# Mutating a helical minibinder against a CENP-V/GFA domain protein

The target is a CENP-V/GFA domain-containing protein from Gammaproteobacteria.

Target sequence: MNERYQGSCHCGNVSFEIIADLNSVFICNCSFCIRRSATLVKTTKENFTLNSDENNLKSYGNNGVSRHYFCPDCGIHCFTKITKEGSESVVSNVGCLEGANVLELKPSLFDGANKL

Starting minibinder, 93 residues: GLAMLLMLKRRYQRRIRATIRRISRYWRMIRALKRLNKNGSEKINAIIKLIEIPVDKATKELRALHATLRIINAMIRIARAILSGGSGSSQHQ

In silico complex, binder last:
Amino acid sequence: MNERYQGSCHCGNVSFEIIADLNSVFICNCSFCIRRSATLVKTTKENFTLNSDENNLKSYGNNGVSRHYFCPDCGIHCFTKITKEGSESVVSNVGCLEGANVLELKPSLFDGANKL
Amino acid sequence: GLAMLLMLKRRYQRRIRATIRRISRYWRMIRALKRLNKNGSEKINAIIKLIEIPVDKATKELRALHATLRIINAMIRIARAILSGGSGSSQHQ
């Protein structure tokens, strides 16, 4: 069931809100995600609201495909924007969500190493 | 100066973190009430709506804090560019 969550980096410079179902969380094994051991959740663009200025975030990625956004102060990955065929979705770092106990979640595996 | 701006930034970051925790406590209460309300009780729905009032107020406060932090961050960027003596030019942006 979709619920509202507040998210932030560690230092508070970046905050956001999502509407997400934490039963749908996943781990990705692509080369980028495996290096940071992230548990992730995907939402539509409409279910993600950034309360910070996107232009003040650090980003890394492939223009028009995926772009990862980080707090420039504490380095925490907060979310990734994915654009595919004119549709935009957002993948958020579940470790940033208040009240989400990441260690009690049962994430599925997304085979990003072979599908990305 | 820059030291003052960094101090102000840290103060706003602390307020933001506290506001996020407060909003999150309200949402935890709402999630618990929704789990109890499998039968769609109108009384429980009314309690949820009452809790949403302070949530909406705190969410507006959070967004205002971030608007101010955006200004502080811009001022810090300008101050650092001045102090770096031209090596901080924006020609790579």

The site spans strands near the target's N-terminus, the loop from His10 to Val14, and neighbouring loops carrying Asn51, Asp53, Asp73 and Glu98. Binder helix 1 runs from target Asp73 past Cys11 to Glu3, while helix 2 faces target Asn13, Ser15, Glu17 and Asn51.

All structures and outcomes here are computed predictions, untested by experiment. Each candidate is compared with the parent sequence, meaning the best design so far. Residues belong to the binder unless assigned to the target.

## Ser24Ile/Arg31Gln/Arg70Lys

Predicted affinity is much lower with Ser24Ile/Arg31Gln/Arg70Lys. In the parent sequence, Ser24 rests on target Glu98 and Arg70 on target Asp53, while Arg31 lies against target Glu3 and Tyr5 and hydrogen-bonds to the backbone between them. Glutamine may be too short to do the same, but the candidate cannot be placed reliably, and any of the three mutations could be responsible.

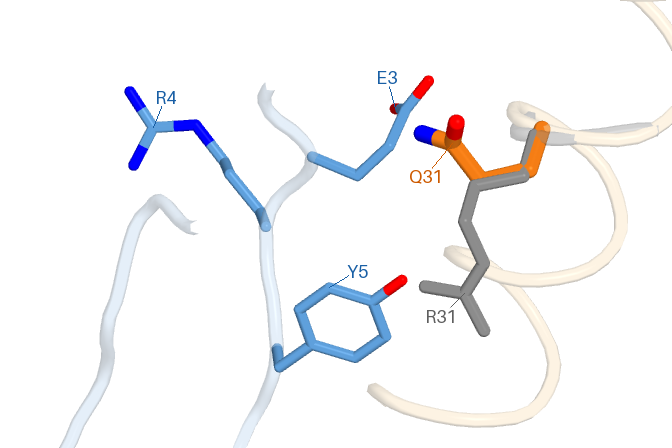
Arg31Gln overlaid on the parent pose, with the old side chain gray, the new one orange, and target Glu3, Arg4 and Tyr5 blue. In every panel, a dashed line is a polar contact in that particular model; the text counts only contacts that most of the models share.

## Gln13His/Lys34Arg/Val55Ala

With Gln13His/Lys34Arg/Val55Ala, the modelled interaction gets much stronger, and this candidate becomes the parent sequence. On helix 1, Lys34 only grazes target Glu3, whereas Arg34 forms a salt bridge with it and leans on target Met1, plausibly through its longer reach and broad guanidinium group. His13 gives up glutamine's hydrogen bond to target Asp73, but stays against target Cys11 and adds target Asn13. Position 55 makes no lasting contact either way. The gain belongs to the three together.

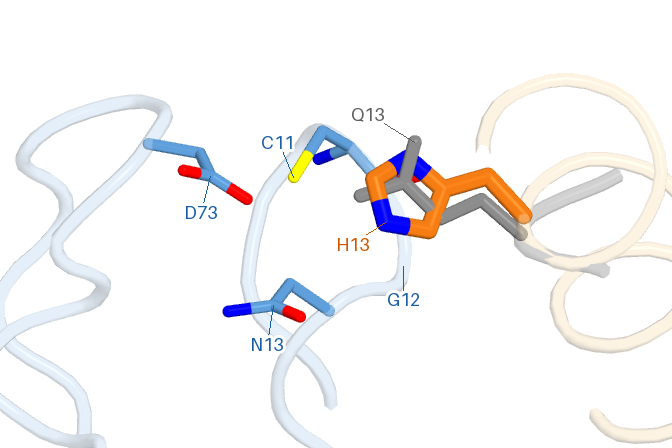
Gln13His beside target Cys11, Gly12, Asn13 and Asp73.

## Ile20Leu/Arg34Met/His66Phe

Ile20Leu/Arg34Met/His66Phe is far inferior by the score and has no dependable binding geometry. Methionine cannot keep the salt bridge to target Glu3, phenylalanine lacks the ring nitrogens that let His66 hydrogen-bond to target Ser15, and leucine reshapes the contact with target Ser15 and Glu98. Their separate costs are unknown.

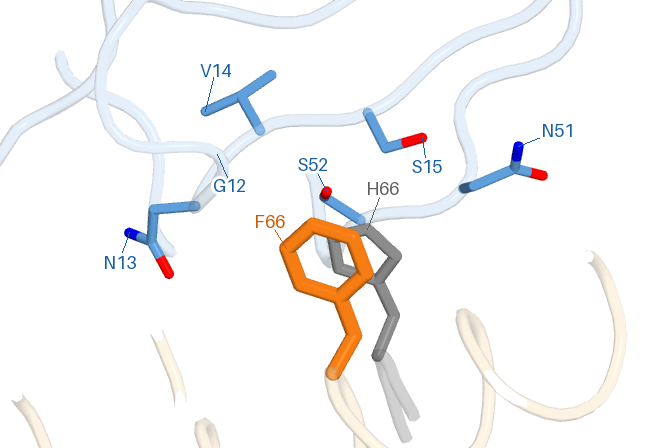
His66Phe with target Gly12 to Ser15, Asn51 and Ser52.

## His66Gln

On its own, His66Gln makes the modelled interaction much weaker. His66, on helix 2, hydrogen-bonds to target Ser15 and fits against both that residue and target Asn51. Glutamine can also form hydrogen bonds, yet no convincing complex emerges, suggesting that polarity is insufficient without a flat, rigid ring.

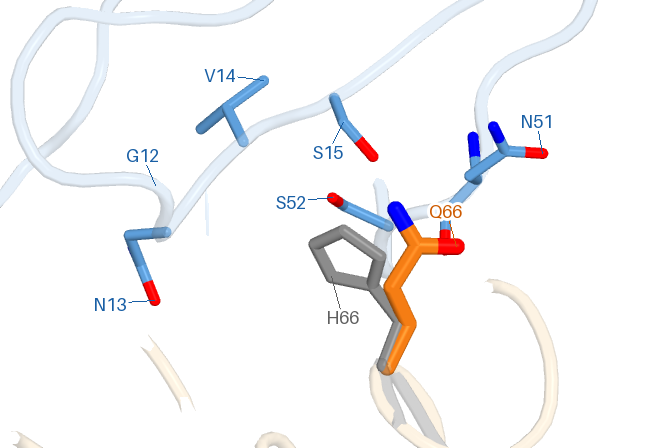
His66Gln superimposed on the parent pose, near target Asn13, Ser15, Asn51 and Ser52.

## Ile20Ser/Thr59His/Asn73Asp

For Ile20Ser/Thr59His/Asn73Asp, predicted affinity is far lower and the binder's placement is uncertain. Serine removes most of the hydrophobic bulk facing target Ser15 and Glu98. Aspartate replaces an amide hydrogen-bonded to target Asn13 with a negative charge, and histidine enlarges a residue that just reaches target Glu17. Each could contribute.

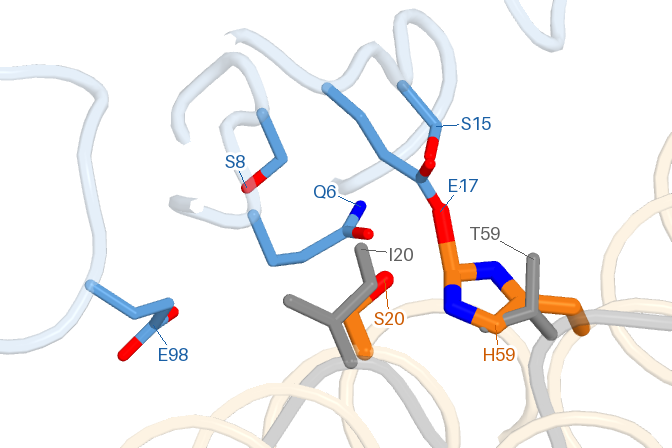
Ile20Ser and Thr59His with target Gln6, Ser8, Ser15, Glu17 and Glu98.

## Lys9Asp/His13Trp/Arg31Lys

The candidate carrying Lys9Asp/His13Trp/Arg31Lys is greatly inferior by the score. Without a trustworthy structure, the old contacts are the only guide. Lys9 pairs with target Asp73, which aspartate would probably repel. Tryptophan may crowd target Cys11 and Asn13, and lysine may not reproduce the hydrogen bond from Arg31 to the backbone of target Arg4.

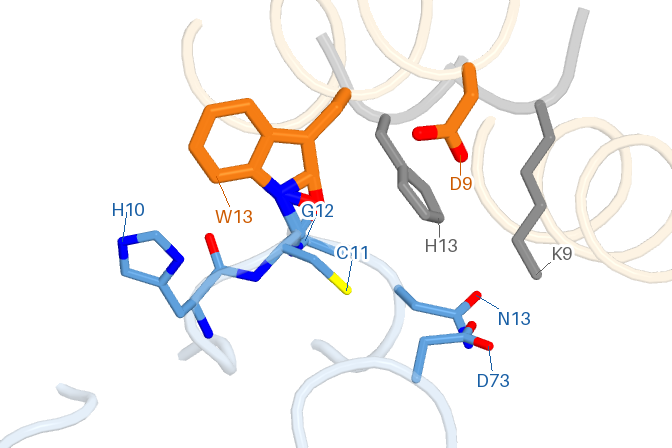
His13Trp and Lys9Asp beside target His10 to Asn13 and Asp73.

## Ile16Arg/Arg31Tyr/Arg34Met

Ile16Arg/Arg31Tyr/Arg34Met weakens the modelled interaction sharply, leaving no well-defined complex. Both arginines around target Glu3 disappear, and a long, charged side chain replaces the isoleucine covering target Gly12. An arginine added elsewhere on helix 1 does not appear to compensate.

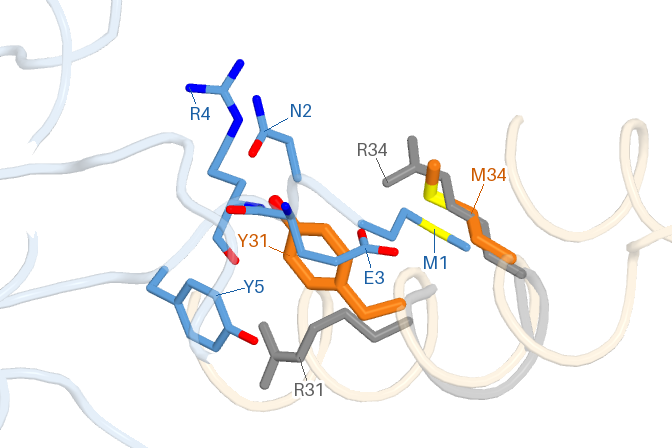
Arg31Tyr and Arg34Met laid onto the parent pose, with target Met1 to Tyr5.

## Arg63Gln/Leu69Glu/Arg70Asp

Predicted affinity falls a long way with Arg63Gln/Leu69Glu/Arg70Asp, all on helix 2. Arg63 has a salt bridge to target Glu17 and a hydrogen bond to target Asn51, while Gln63 merely brushes the latter. Glu69 sits near target Asp73, and Asp70 near target Asp53. The lost pairing and the like charges probably outweigh a new hydrogen bond from Asp70 to target Asn56.

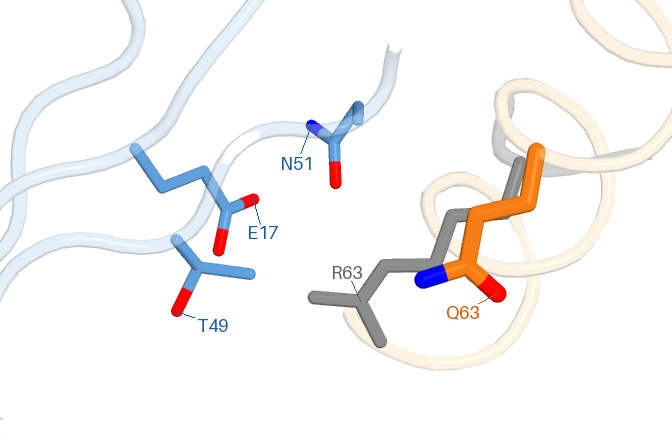
Arg63Gln facing target Glu17, Thr49 and Asn51.

## Arg21Phe/Arg34Glu/Leu69Met

Under Arg21Phe/Arg34Glu/Leu69Met, the modelled interaction gets weaker. Positions 21 and 69 have little contact before or after, but Glu34 puts a negative charge beside target Glu3. Neighbouring Arg35 takes over the salt bridge, perhaps softening the loss. Farther away, Arg63 loses its pairing with target Glu17, and Ile20 and His66 each lose some packing.

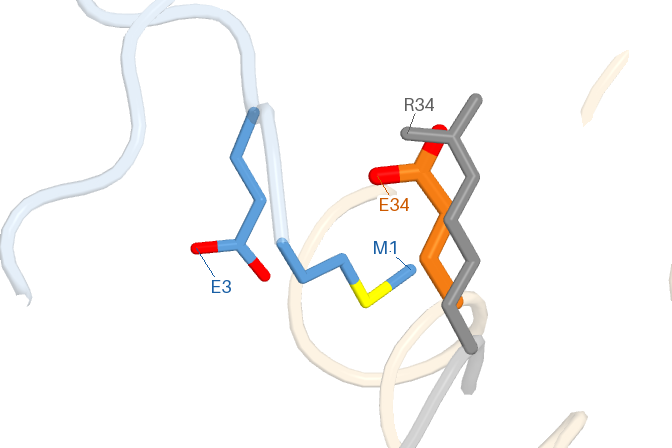
Arg34Glu next to target Met1 and Glu3.

## His13Gln

The reversion His13Gln leaves predicted affinity about the same, so the parent sequence keeps histidine. His13 rests against target Cys11 and Asn13, while glutamine only skims target Cys11 and Asp73. That packing seems to matter little, which points to Lys34Arg or Val55Ala for the earlier gain. The contacts favor Lys34Arg, although it is not isolated.

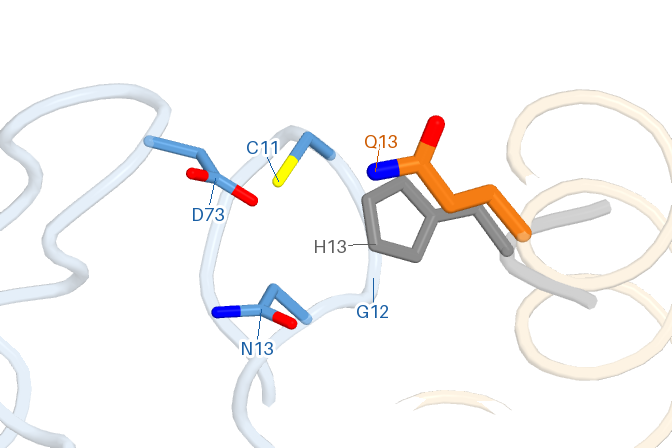
His13Gln with target Cys11, Gly12, Asn13 and Asp73.

## Arg17Lys

Predicted affinity is higher with Arg17Lys, which is carried into the parent sequence. Arg17, on helix 1, touches target Cys11 and hydrogen-bonds to its backbone. Lysine drops that bond and lies against target Cys11 and Gly12, while Ile20 loses contact with target Glu98. A slimmer side chain may suit this loop, but the contacts do not clearly explain the gain.

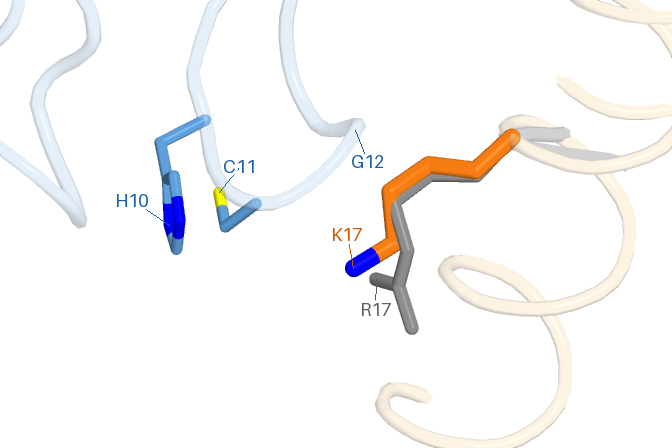
Arg17Lys beside target His10, Cys11 and Gly12.

## Leu62Trp/Arg63Ala/His66Asn

By the score, Leu62Trp/Arg63Ala/His66Asn is far inferior to the new parent sequence, and its position on the target is unresolved. All three original residues touch target Asn51. Added bulk at 62, the missing salt bridge from 63 to target Glu17, and the missing ring at 66 could each disturb this cluster.

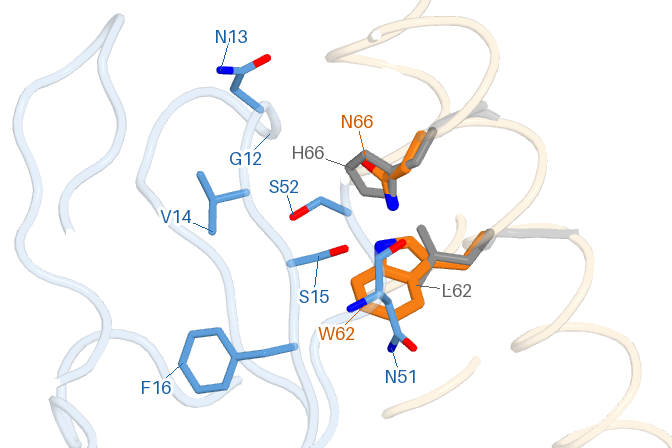
His66Asn and Leu62Trp overlaid on the parent pose, with target Gly12 to Phe16, Asn51 and Ser52.

## Lys17Arg/Arg34Lys/His66Gln

Combining Lys17Arg/Arg34Lys/His66Gln gives much lower predicted affinity and no reliable complex. Two mutations restore the starting residues facing target Cys11 and Glu3, and the third removes the ring beside target Ser15. His66Gln is very costly alone, so it may be enough to explain this result.

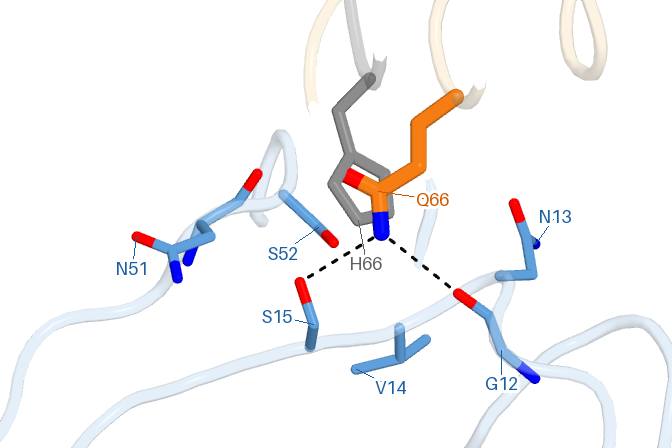
His66Gln among target Gly12 to Ser15, Asn51 and Ser52.

## Arg63Ala

The single mutation Arg63Ala makes the modelled interaction far weaker. Alanine reaches neither target Glu17 nor target Asn51, so the salt bridge, hydrogen bond and packing all go. His66 also slips off target Ser52, and a new hydrogen bond from Arg77 to target Asn56 does not make up the difference. Arg63 therefore appears to anchor helix 2.

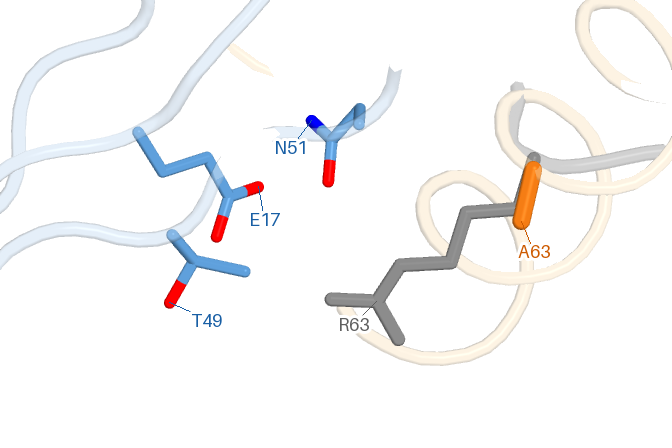
Arg63Ala opposite target Glu17, Thr49 and Asn51.

## Lys17Gln/Arg31Lys/Leu69Ala

Lys17Gln/Arg31Lys/Leu69Ala proves much inferior by the score, with no credible docked arrangement. It removes a charge beside target Cys11 and Gly12, trims the leucine touching target Asn13, and replaces the arginine bonded to the backbone of target Arg4. Every candidate that changes Arg31 fares badly, though always with other mutations present.

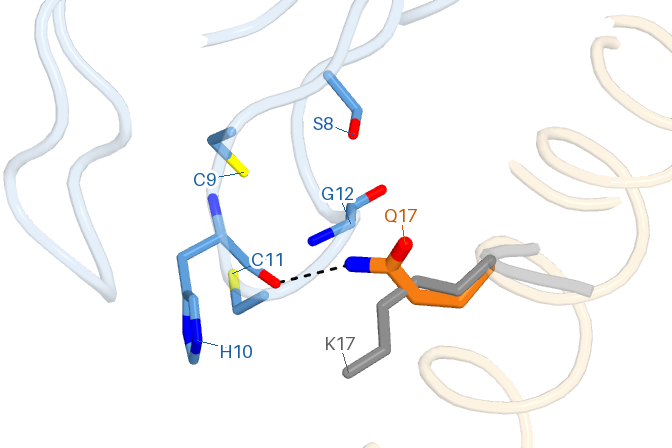
Lys17Gln alongside target Ser8 to Gly12.

## His66Tyr

With His66Tyr, predicted affinity is essentially unchanged, and the parent sequence stays. Tyrosine keeps the hydrogen bond to target Ser15 and the packing around it, adding contact with target Asn13 and hydrogen bonds to the backbone of target Gly12 and Ser15. These gains may be offset as Asn73 loses its bond to target Asn13 and Arg63 its packing against target Asn51. Together with His66Gln, this suggests the site suits a ring that can hydrogen-bond.

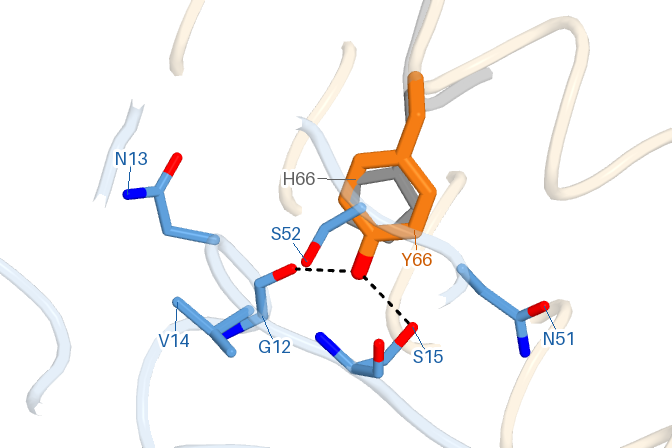
His66Tyr with target Gly12 to Ser15, Asn51 and Ser52.

## The resulting design and what the target wants

The best design carries Gln13His/Arg17Lys/Lys34Arg/Val55Ala. Its predicted affinity is much higher than that of the starting design, and its interface is modelled with confidence.

Final sequence: GLAMLLMLKRRYHRRIKATIRRISRYWRMIRALRRLNKNGSEKINAIIKLIEIPADKATKELRALHATLRIINAMIRIARAILSGGSGSSQHQ

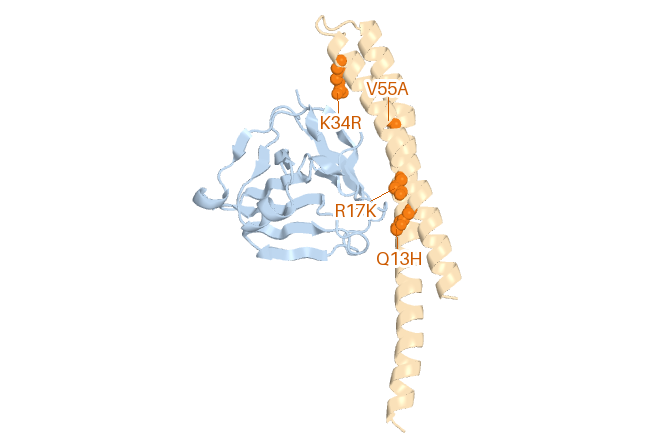
The whole final complex, with the target pale blue, the binder pale orange and the side chains that differ from the start as orange spheres.

The clearest evidence concerns helix 2. The predictions favor arginine at 63, reaching target Glu17 and Asn51, and a hydrogen-bonding aromatic residue at 66, histidine or tyrosine, against target Ser15.

On helix 1, they favor lysine over arginine at 17 and accept histidine or glutamine at 13. Combined mutations suggest, less firmly, keeping Arg31 and Arg34 around target Glu3, Lys9 opposite target Asp73, and the hydrophobic Ile16 and Ile20 over target Gly12 and Ser15.

The predictions argue against truncating position 63 or placing glutamine at 66. They also suggest avoiding acidic side chains near target Glu3, Asp53 and Asp73, where the favored design presents arginine or lysine.